# Mutations in a minibinder against a cyanobacterial acetyltransferase

The starting design is a helical minibinder of 87 residues, modelled against mostly β-strand surface on ribosomal protein S18-alanine N-acetyltransferase from Cyanophyceae. All structures and binding effects described here are computed, and none is measured.

Target sequence, possibly a single domain of the enzyme: MSAETEPQTPELPQAQLLGPDQLEACLALDQASLAGLWTQEQWQQELSQSDRLCMGLLVDQHLIAVACGWLVVDELQISAVAVAPDQRRQGHGRHVLIALLQEAGRRGAASATLEVSPANTAATTLYERCGFSTQGIRRGYYRNGDDALIQWARLQDTEAVRIAAHS

Starting design: MSEELEKLFFEAKIPIRFYVDDPALQREEAEEVLEKAKAALKKASPRDREAYEKLLALLQIVIDNPGNPEILFEVYKKYREVYRDNR

In silico complex, binder last:
């Protein structure tokens, strides 16, 4: 926390849009936090395509959180939110999710949707605090036959817009 | 659009977007929403009629092509376009 530079405005790491140069970091975070959600080829697609948004939080050039989604017309389909295990419970998941919603809003999103296990209390709590609510259930979504909650938010009702309106 | 039509659009999202890996369930869910939309169309205002008819057509494509990811993605895109253009 040095005053030799002018750090007054960006005192904390800011989320940034990730590109293919972050492929290895995304793979590592995926292995650590999501148990290998996507292959290398799938990550390459997610990081390369213009309708795919991956927001990352880097600290000292280390990727510690990521939120990804697919913007289809006016709706963001959130597909991954991960925080490095040793970086959890510090608000990083909320930070990167808000950044994803804000970027999607700049690109014309009016709503966002996701699937989440009802057993994943940390994720459901995060999403509900950000303005998501359950709009449906996808029966038998998981390999073990468990249902998924389908959560949805109008972007105007999310924390991402409320924070921007107050700034 | 009317509140009833908007509710049907939200209900239609489930069978249009989800269940690609369970075609029988996808078809069943789409048929349920289709029947609700048909009933609602009978009493719909003229302003909503075209949107109802487009939604019915999209649900029929799901019913006829359950579990086909490329077709269903194009249906989902059109469904979002119809919703956007009529909200």
């Amino acid at each position: 926390m040095s005053a030799e530079t002018e750090p007054q405005t960006p005192e904390l790491p800011q989320a940034q849009l990730l590109g293919p140069d972050q492929l290895e970091a995304c793979l590592a975070l995926d292995q650590a936090s999501l148990a290998g959600l996507w292959t290398q080829e799938q990550w390459q697609q997610e990081l390369s395509q213009s309708d795919r948004l991956c927001m990352g939080l880097l600290v000292d050039q280390h990727l510690i959180a990521v939120a990804c989604g697919w913007l289809v017309v006016d709706e963001l389909q959130i597909s991954a939110v991960a925080v490095a295990p040793d970086q959890r419970r510090q608000g990083h998941g909320r930070h990167v999710l808000i950044a994803l919603l804000q970027e999607a809003g700049r690109r014309g999103a009016a709503s966002a949707t996701l699937e989440v296990s009802p057993a994943n209390t940390a994720a459901t709590t995060l999403y509900e605090r950000c303005g998501f609510s359950t709009q449906g259930i996808r029966r038998g979504y998981y390999r073990n036959g468990d249902d998924a909650l389908i959560q949805w938010a109008r972007l105007q009702d999310t924390e991402a817009v409320r924070i921007a309106a107050h700034s | 659009m009317s509140e009833e039509l908007e509710k049907l659009f939200f209900e239609a999202k489930i069978p249009i977007r989800f269940y690609v890996d369970d075609p029988a369930l996808q078809r069943e869910e789409a048929e349920e929403v289709l029947e609700k939309a048909k009933a609602a169309l009978k009493k719909a205002s003229p302003r909503d009629r075209e949107a109802y008819e487009k939604l019915l057509a999209l649900l029929q494509i799901v019913i006829d092509n359950p579990g086909n990811p490329e077709i269903l993605f194009e249906v989902y895109k059109k469904y979002r376009e119809v919703y956007r253009d009529n909200r």

The binder's helix 1 lies against target Trp152, Ile150 and their neighbours. The following loop and helix 2 meet target Arg138 and Arg139, while helix 4 runs along the stretch from target Trp70 to Gln77. Each step mutates the current lead, meaning the best binder so far, which is initially the starting design.

Step 1. F18D replaces binder Phe18, a helix 1 residue resting against target Glu115, Arg138 and Ile150. The likely effect is that binding gets weaker, and the mutation is dropped. The variant has no reliable placement on the target. Aspartate probably fails to cover the surface that the ring occupies, and it brings a negative charge close to target Glu115.

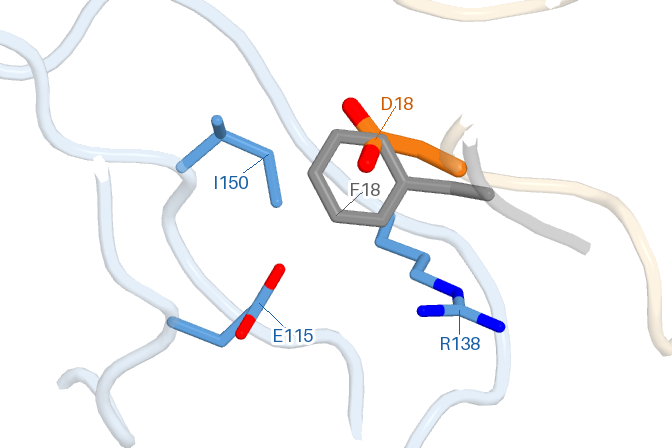
F18D beside target Glu115, Arg138 and Ile150, with the old side chain in gray, the new one in orange and target residues in blue. Each close-up shows one of several predicted models, with close polar atoms joined by dashes; the discussion ignores those that don't recur across predictions.

Step 2. K43E reverses the charge of binder Lys43, which sits in helix 2 and makes no consistent contact with the target. Next to the current lead, the variant is predicted to bind about equally well, and it is not kept. The glutamate also stays clear of the target, which probably explains the tolerance.

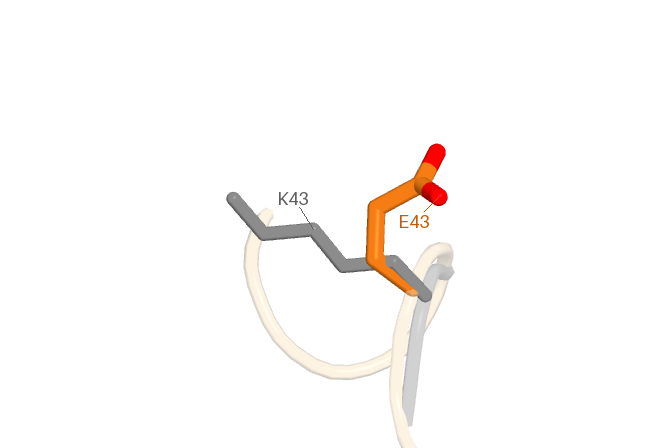
K43E, with the old binder laid onto the new pose and no target residue close enough to be drawn.

Step 3. R80K alters binder Arg80 in helix 4, which lies against target Val73 and Glu75 and forms salt bridges with Asp74 and Glu75. The mutation yields a looser binder in the prediction and is discarded. No dependable pose emerges, so positive charge alone appears insufficient here. Lysine may reproduce neither the reach of the guanidinium group nor the side chain's fit against the target.

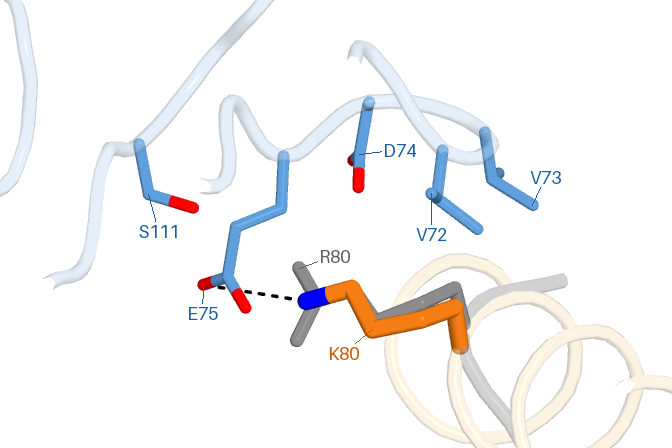
R80K with target Val72, Val73, Asp74, Glu75 and Ser111.

Step 4. R87Y changes the binder's last residue, Arg87, which forms a salt bridge with target Asp74. Binding is expected to be neither stronger nor weaker, so the current lead stands. The tyrosine finds no lasting partner. Binder Tyr19 also loses its hydrogen bond to the backbone of target Ile137, and binder Arg84 leaves target Val73. A salt bridge at a chain end is probably too mobile to contribute much.

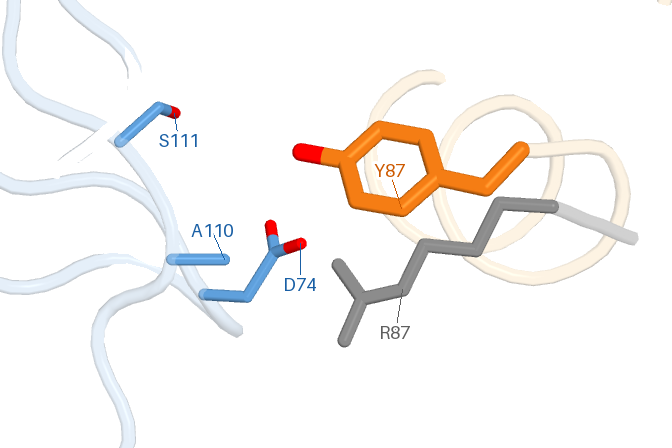
R87Y with target Asp74, Ala110 and Ser111.

Step 5. E29Q neutralizes binder Glu29 in helix 2, a salt-bridge partner of target Arg139. The variant is modelled as binding about as well as the current lead and is set aside. The glutamine does not hold on to the target, while binder Arg17 gains a salt bridge with target Glu115. Either the original pair adds little or the new one offsets its loss.

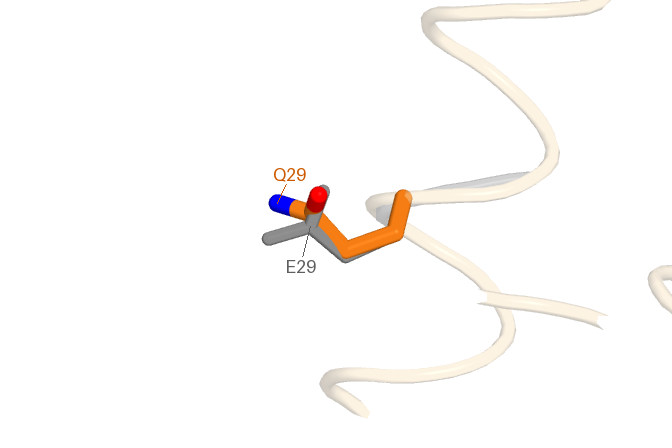
E29Q, with the old binder laid onto the new pose and no target residue near enough to appear.

Step 6. E29K puts a positive charge in place of the same glutamate, opposite target Arg139. The prediction is a much looser binder, which is not carried forward. Its position on the target is uncertain. Since neutral glutamine is tolerated, repulsion between the lysine and target Arg139 is a likelier cause than the missing salt bridge.

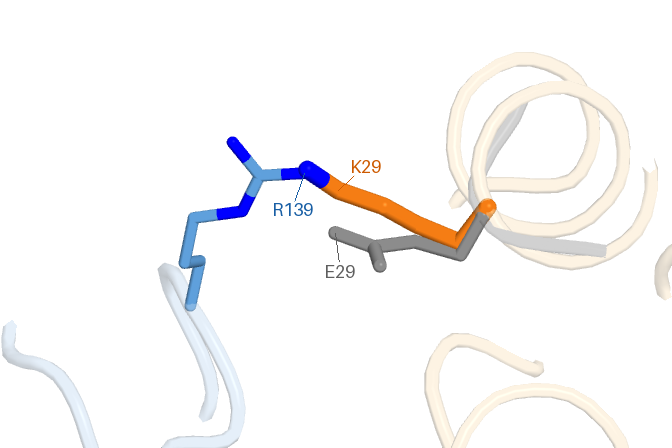
E29K near target Arg139, with the variant laid onto the earlier design's pose.

Step 7. E81F places an aromatic ring in helix 4, where binder Glu81 touches target Val73. The likely effect on binding is negligible, and the current lead is retained. Phenylalanine touches the same valine and finds no further partner. A large, flat side chain apparently fits this spot no better than glutamate does.

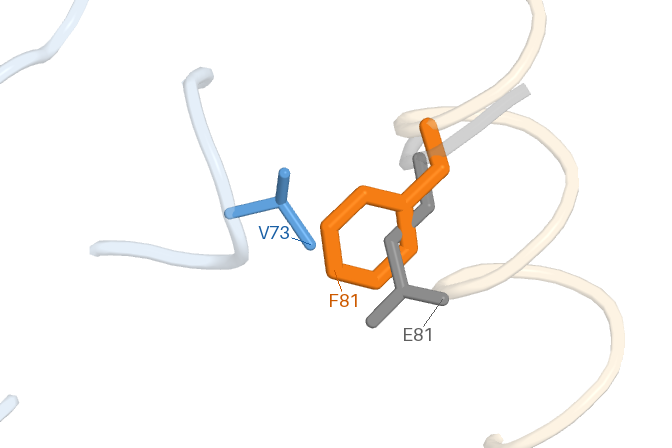
E81F beside target Val73.

Step 8. F10N replaces binder Phe10 in helix 1, which rests against target Trp152. Compared with the current lead, the variant is predicted to bind far worse, and it is dropped. It cannot be placed on the target with confidence. Small, polar asparagine probably leaves the tryptophan's broad face uncovered, and it is also less favorable in a helix.

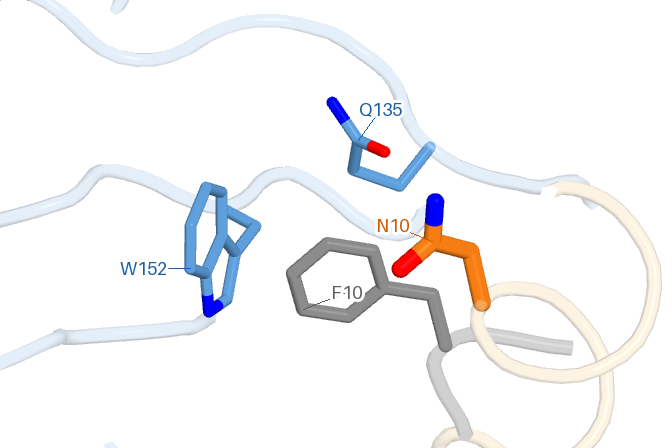
F10N with target Gln135 and Trp152.

Step 9. L59I+F73L changes binder Leu59 in helix 3, which has no regular target contact, and binder Phe73 in helix 4, which meets target Trp70 and Val72. The pair yields a tighter binder in the prediction and becomes the current lead. Binder Ile59 remains away from the target, and Leu73 keeps target Trp70 but not Val72. Binder Lys13 loses a hydrogen bond to target Thr113, and binder Arg84 leaves target Val73. These losses do not explain the gain, and neither mutation can be credited alone.

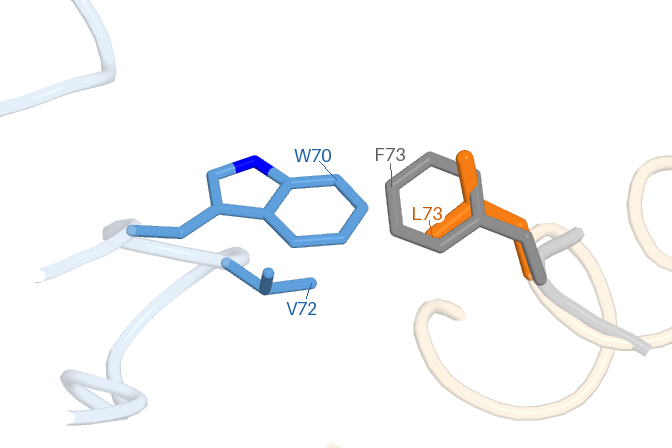
F73L with target Trp70 and Val72.

Step 10. K13L replaces binder Lys13 in helix 1, which forms a salt bridge with target Glu75. Binding is expected to stay about the same, so the mutation is not adopted. The leucine lies against target Trp152, binder Phe18 reaches target Thr113, and binder Lys77 reaches target Val72. Meanwhile, binder Glu29, Tyr76 and Arg84 lose their links to target Arg139, Gln77 and Asp74, respectively. The added packing may roughly balance these losses.

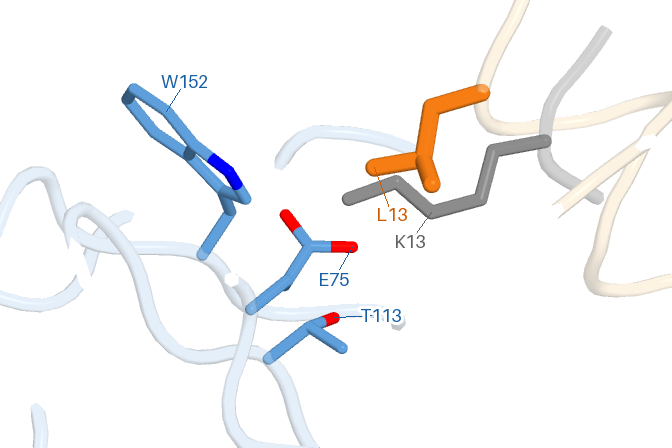
K13L with target Glu75, Thr113 and Trp152.

Step 11. F18L+R84M alters both sides of the interface. Binder Phe18 lies against target Glu115, Arg138 and Ile150 and makes a backbone hydrogen bond to Arg138, while binder Arg84 in helix 4 touches target Asp74. The variant is predicted to bind far worse than the current lead and is discarded. It has no well-defined pose. Leucine may be too small to replace the ring, but a contribution from R84M cannot be excluded.

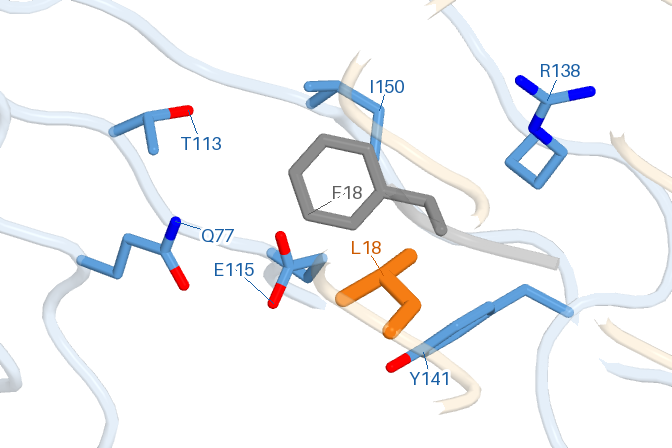
F18L with surrounding target residues, including Glu115, Arg138 and Ile150.

Step 12. K77E reverses the charge of binder Lys77 in helix 4, which leans on target Val73. The mutation yields a looser binder in the model, and lysine is retained. The variant's placement is unreliable. Glutamate offers the valine a shorter nonpolar stem and may be repelled by target Asp74 and Glu75, which follow it in the chain.

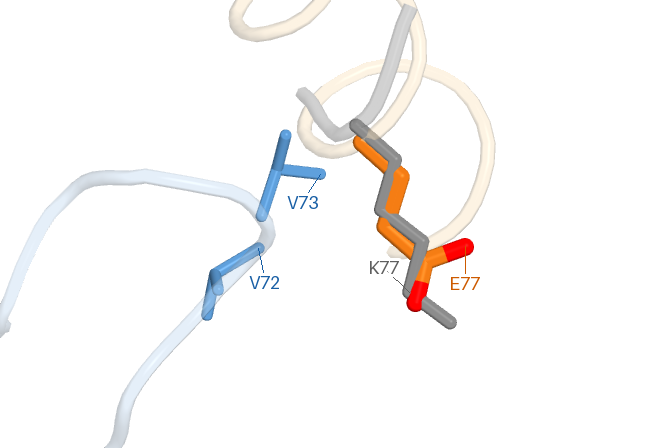
K77E beside target Val72 and Val73.

Step 13. F18E substitutes glutamate for binder Phe18, the ring set against target Glu115, Arg138 and Ile150. The likely effect is that binding gets much weaker, so the current lead is unchanged. No trustworthy pose is found. As with aspartate, any attraction to target Arg138 apparently fails to make up for losing the ring and placing an acid near Glu115.

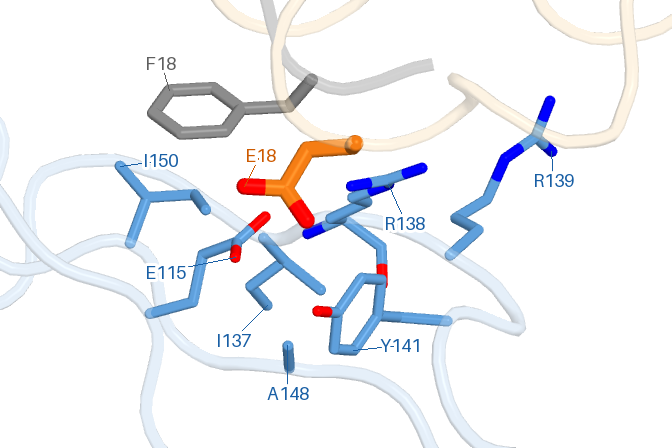
F18E near target Glu115, Arg138 and Ile150, with the variant laid onto the earlier design's pose.

Step 14. L73E+R80L changes two helix 4 residues. Binder Leu73 contacts target Trp70, while binder Arg80 lies along target Val73 and Glu75, forms salt bridges with Asp74 and Glu75, and hydrogen-bonds to Ser111. The variant is predicted to bind better than the current lead and replaces it. Binder Glu73 only grazes target Trp70, but Leu80 fits against target Val72, Val73 and Glu75, and binder Lys77 gains target Val72. Binder Leu25 leaves target Arg139, and binder Tyr76 loses target Val72 and its hydrogen bond to Gln77. Better coverage of the valines may outweigh the losses, although this step alone cannot separate the mutations.

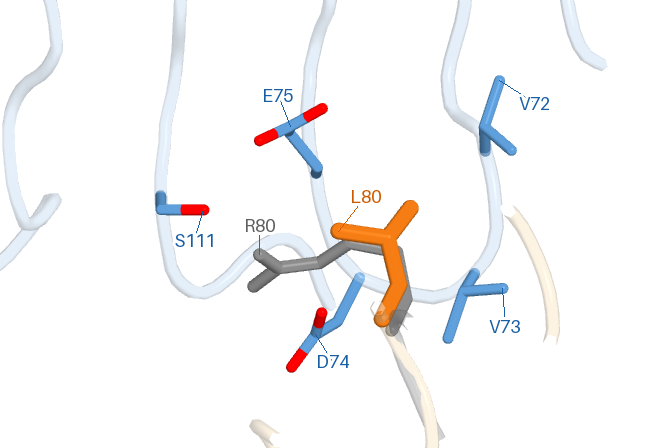
R80L with target Val72, Val73, Asp74, Glu75 and Ser111.

Step 15. E73L restores leucine where binder Glu73 makes only marginal contact with target Trp70. This yields a tighter predicted binder, which becomes the current lead. The leucine settles against the tryptophan, probably because a nonpolar side chain suits the indole ring better. Binder Tyr19 and Leu25 gain contact with target Arg139, and binder Tyr76 returns to target Val72. This design differs from that of step 9 only by R80L, so that mutation is favorable by itself in the predictions.

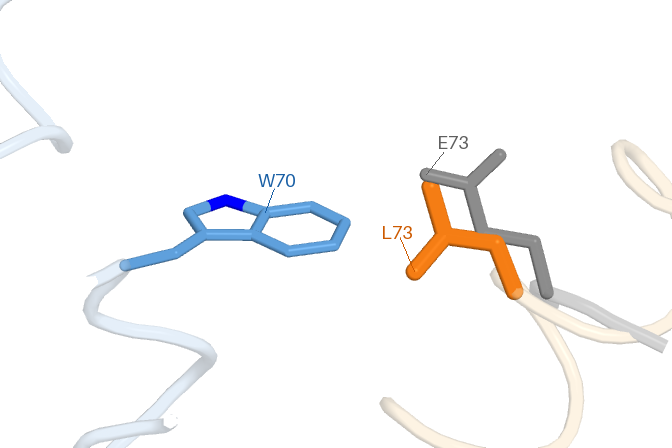
E73L beside target Trp70.

Step 16. E81I replaces binder Glu81, the helix 4 residue touching target Val73. Binding is expected to get stronger, and the mutation is kept. The isoleucine contacts the same valine, while binder Arg84 comes away from target Asp74. Phenylalanine brought no gain here in an earlier background, so hydrophobicity alone may not be the reason. A compact, branched shape plausibly fits the valine better, though the contacts do not settle this.

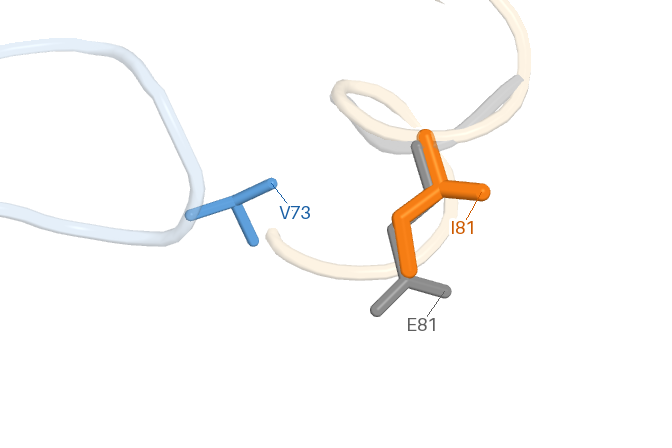
E81I beside target Val73.

The best design overall carries L59I+F73L+R80L+E81I. It is predicted to bind far better than the starting design, and its interface is modelled with confidence.

Final design: MSEELEKLFFEAKIPIRFYVDDPALQREEAEEVLEKAKAALKKASPRDREAYEKLLALIQIVIDNPGNPEILLEVYKKYLIVYRDNR

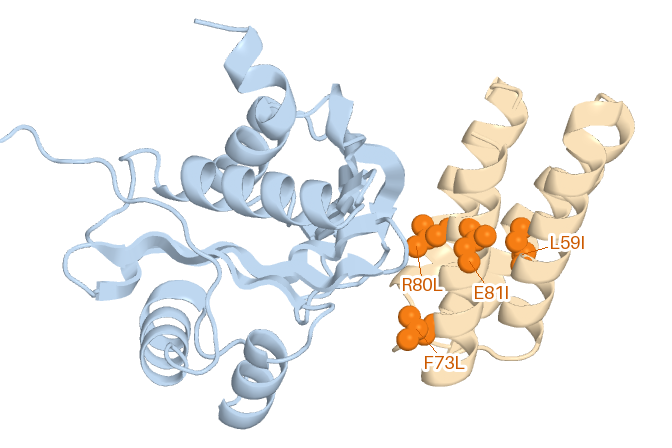
The whole final complex, with the target in pale blue, the binder in pale orange and the side chains that differ from the start as orange spheres.

Against this target, the predictions favor keeping the aromatic residues of binder helix 1: Phe10 against target Trp152, and Phe18 against target Glu115, Arg138 and Ile150. On helix 4 they favor aliphatic side chains, with leucine at 73 for target Trp70, leucine at 80 for target Val72 and Val73, and isoleucine at 81 for Val73. Binder Lys77 is worth retaining beside those valines. Binder Arg17 and Tyr76 hydrogen-bond to target Gln77, and binder Tyr19 and Asp21 engage target Arg138, but none of these is tested by mutation.

The salt bridges from binder positions 13, 29 and 87 can each be given up with little predicted cost, and at 80 leucine does better than a bridging arginine. The predictions disfavor asparagine at binder position 10, acidic residues at 18, 73 and 77, lysine at 80, and a positive charge at 29 facing target Arg139.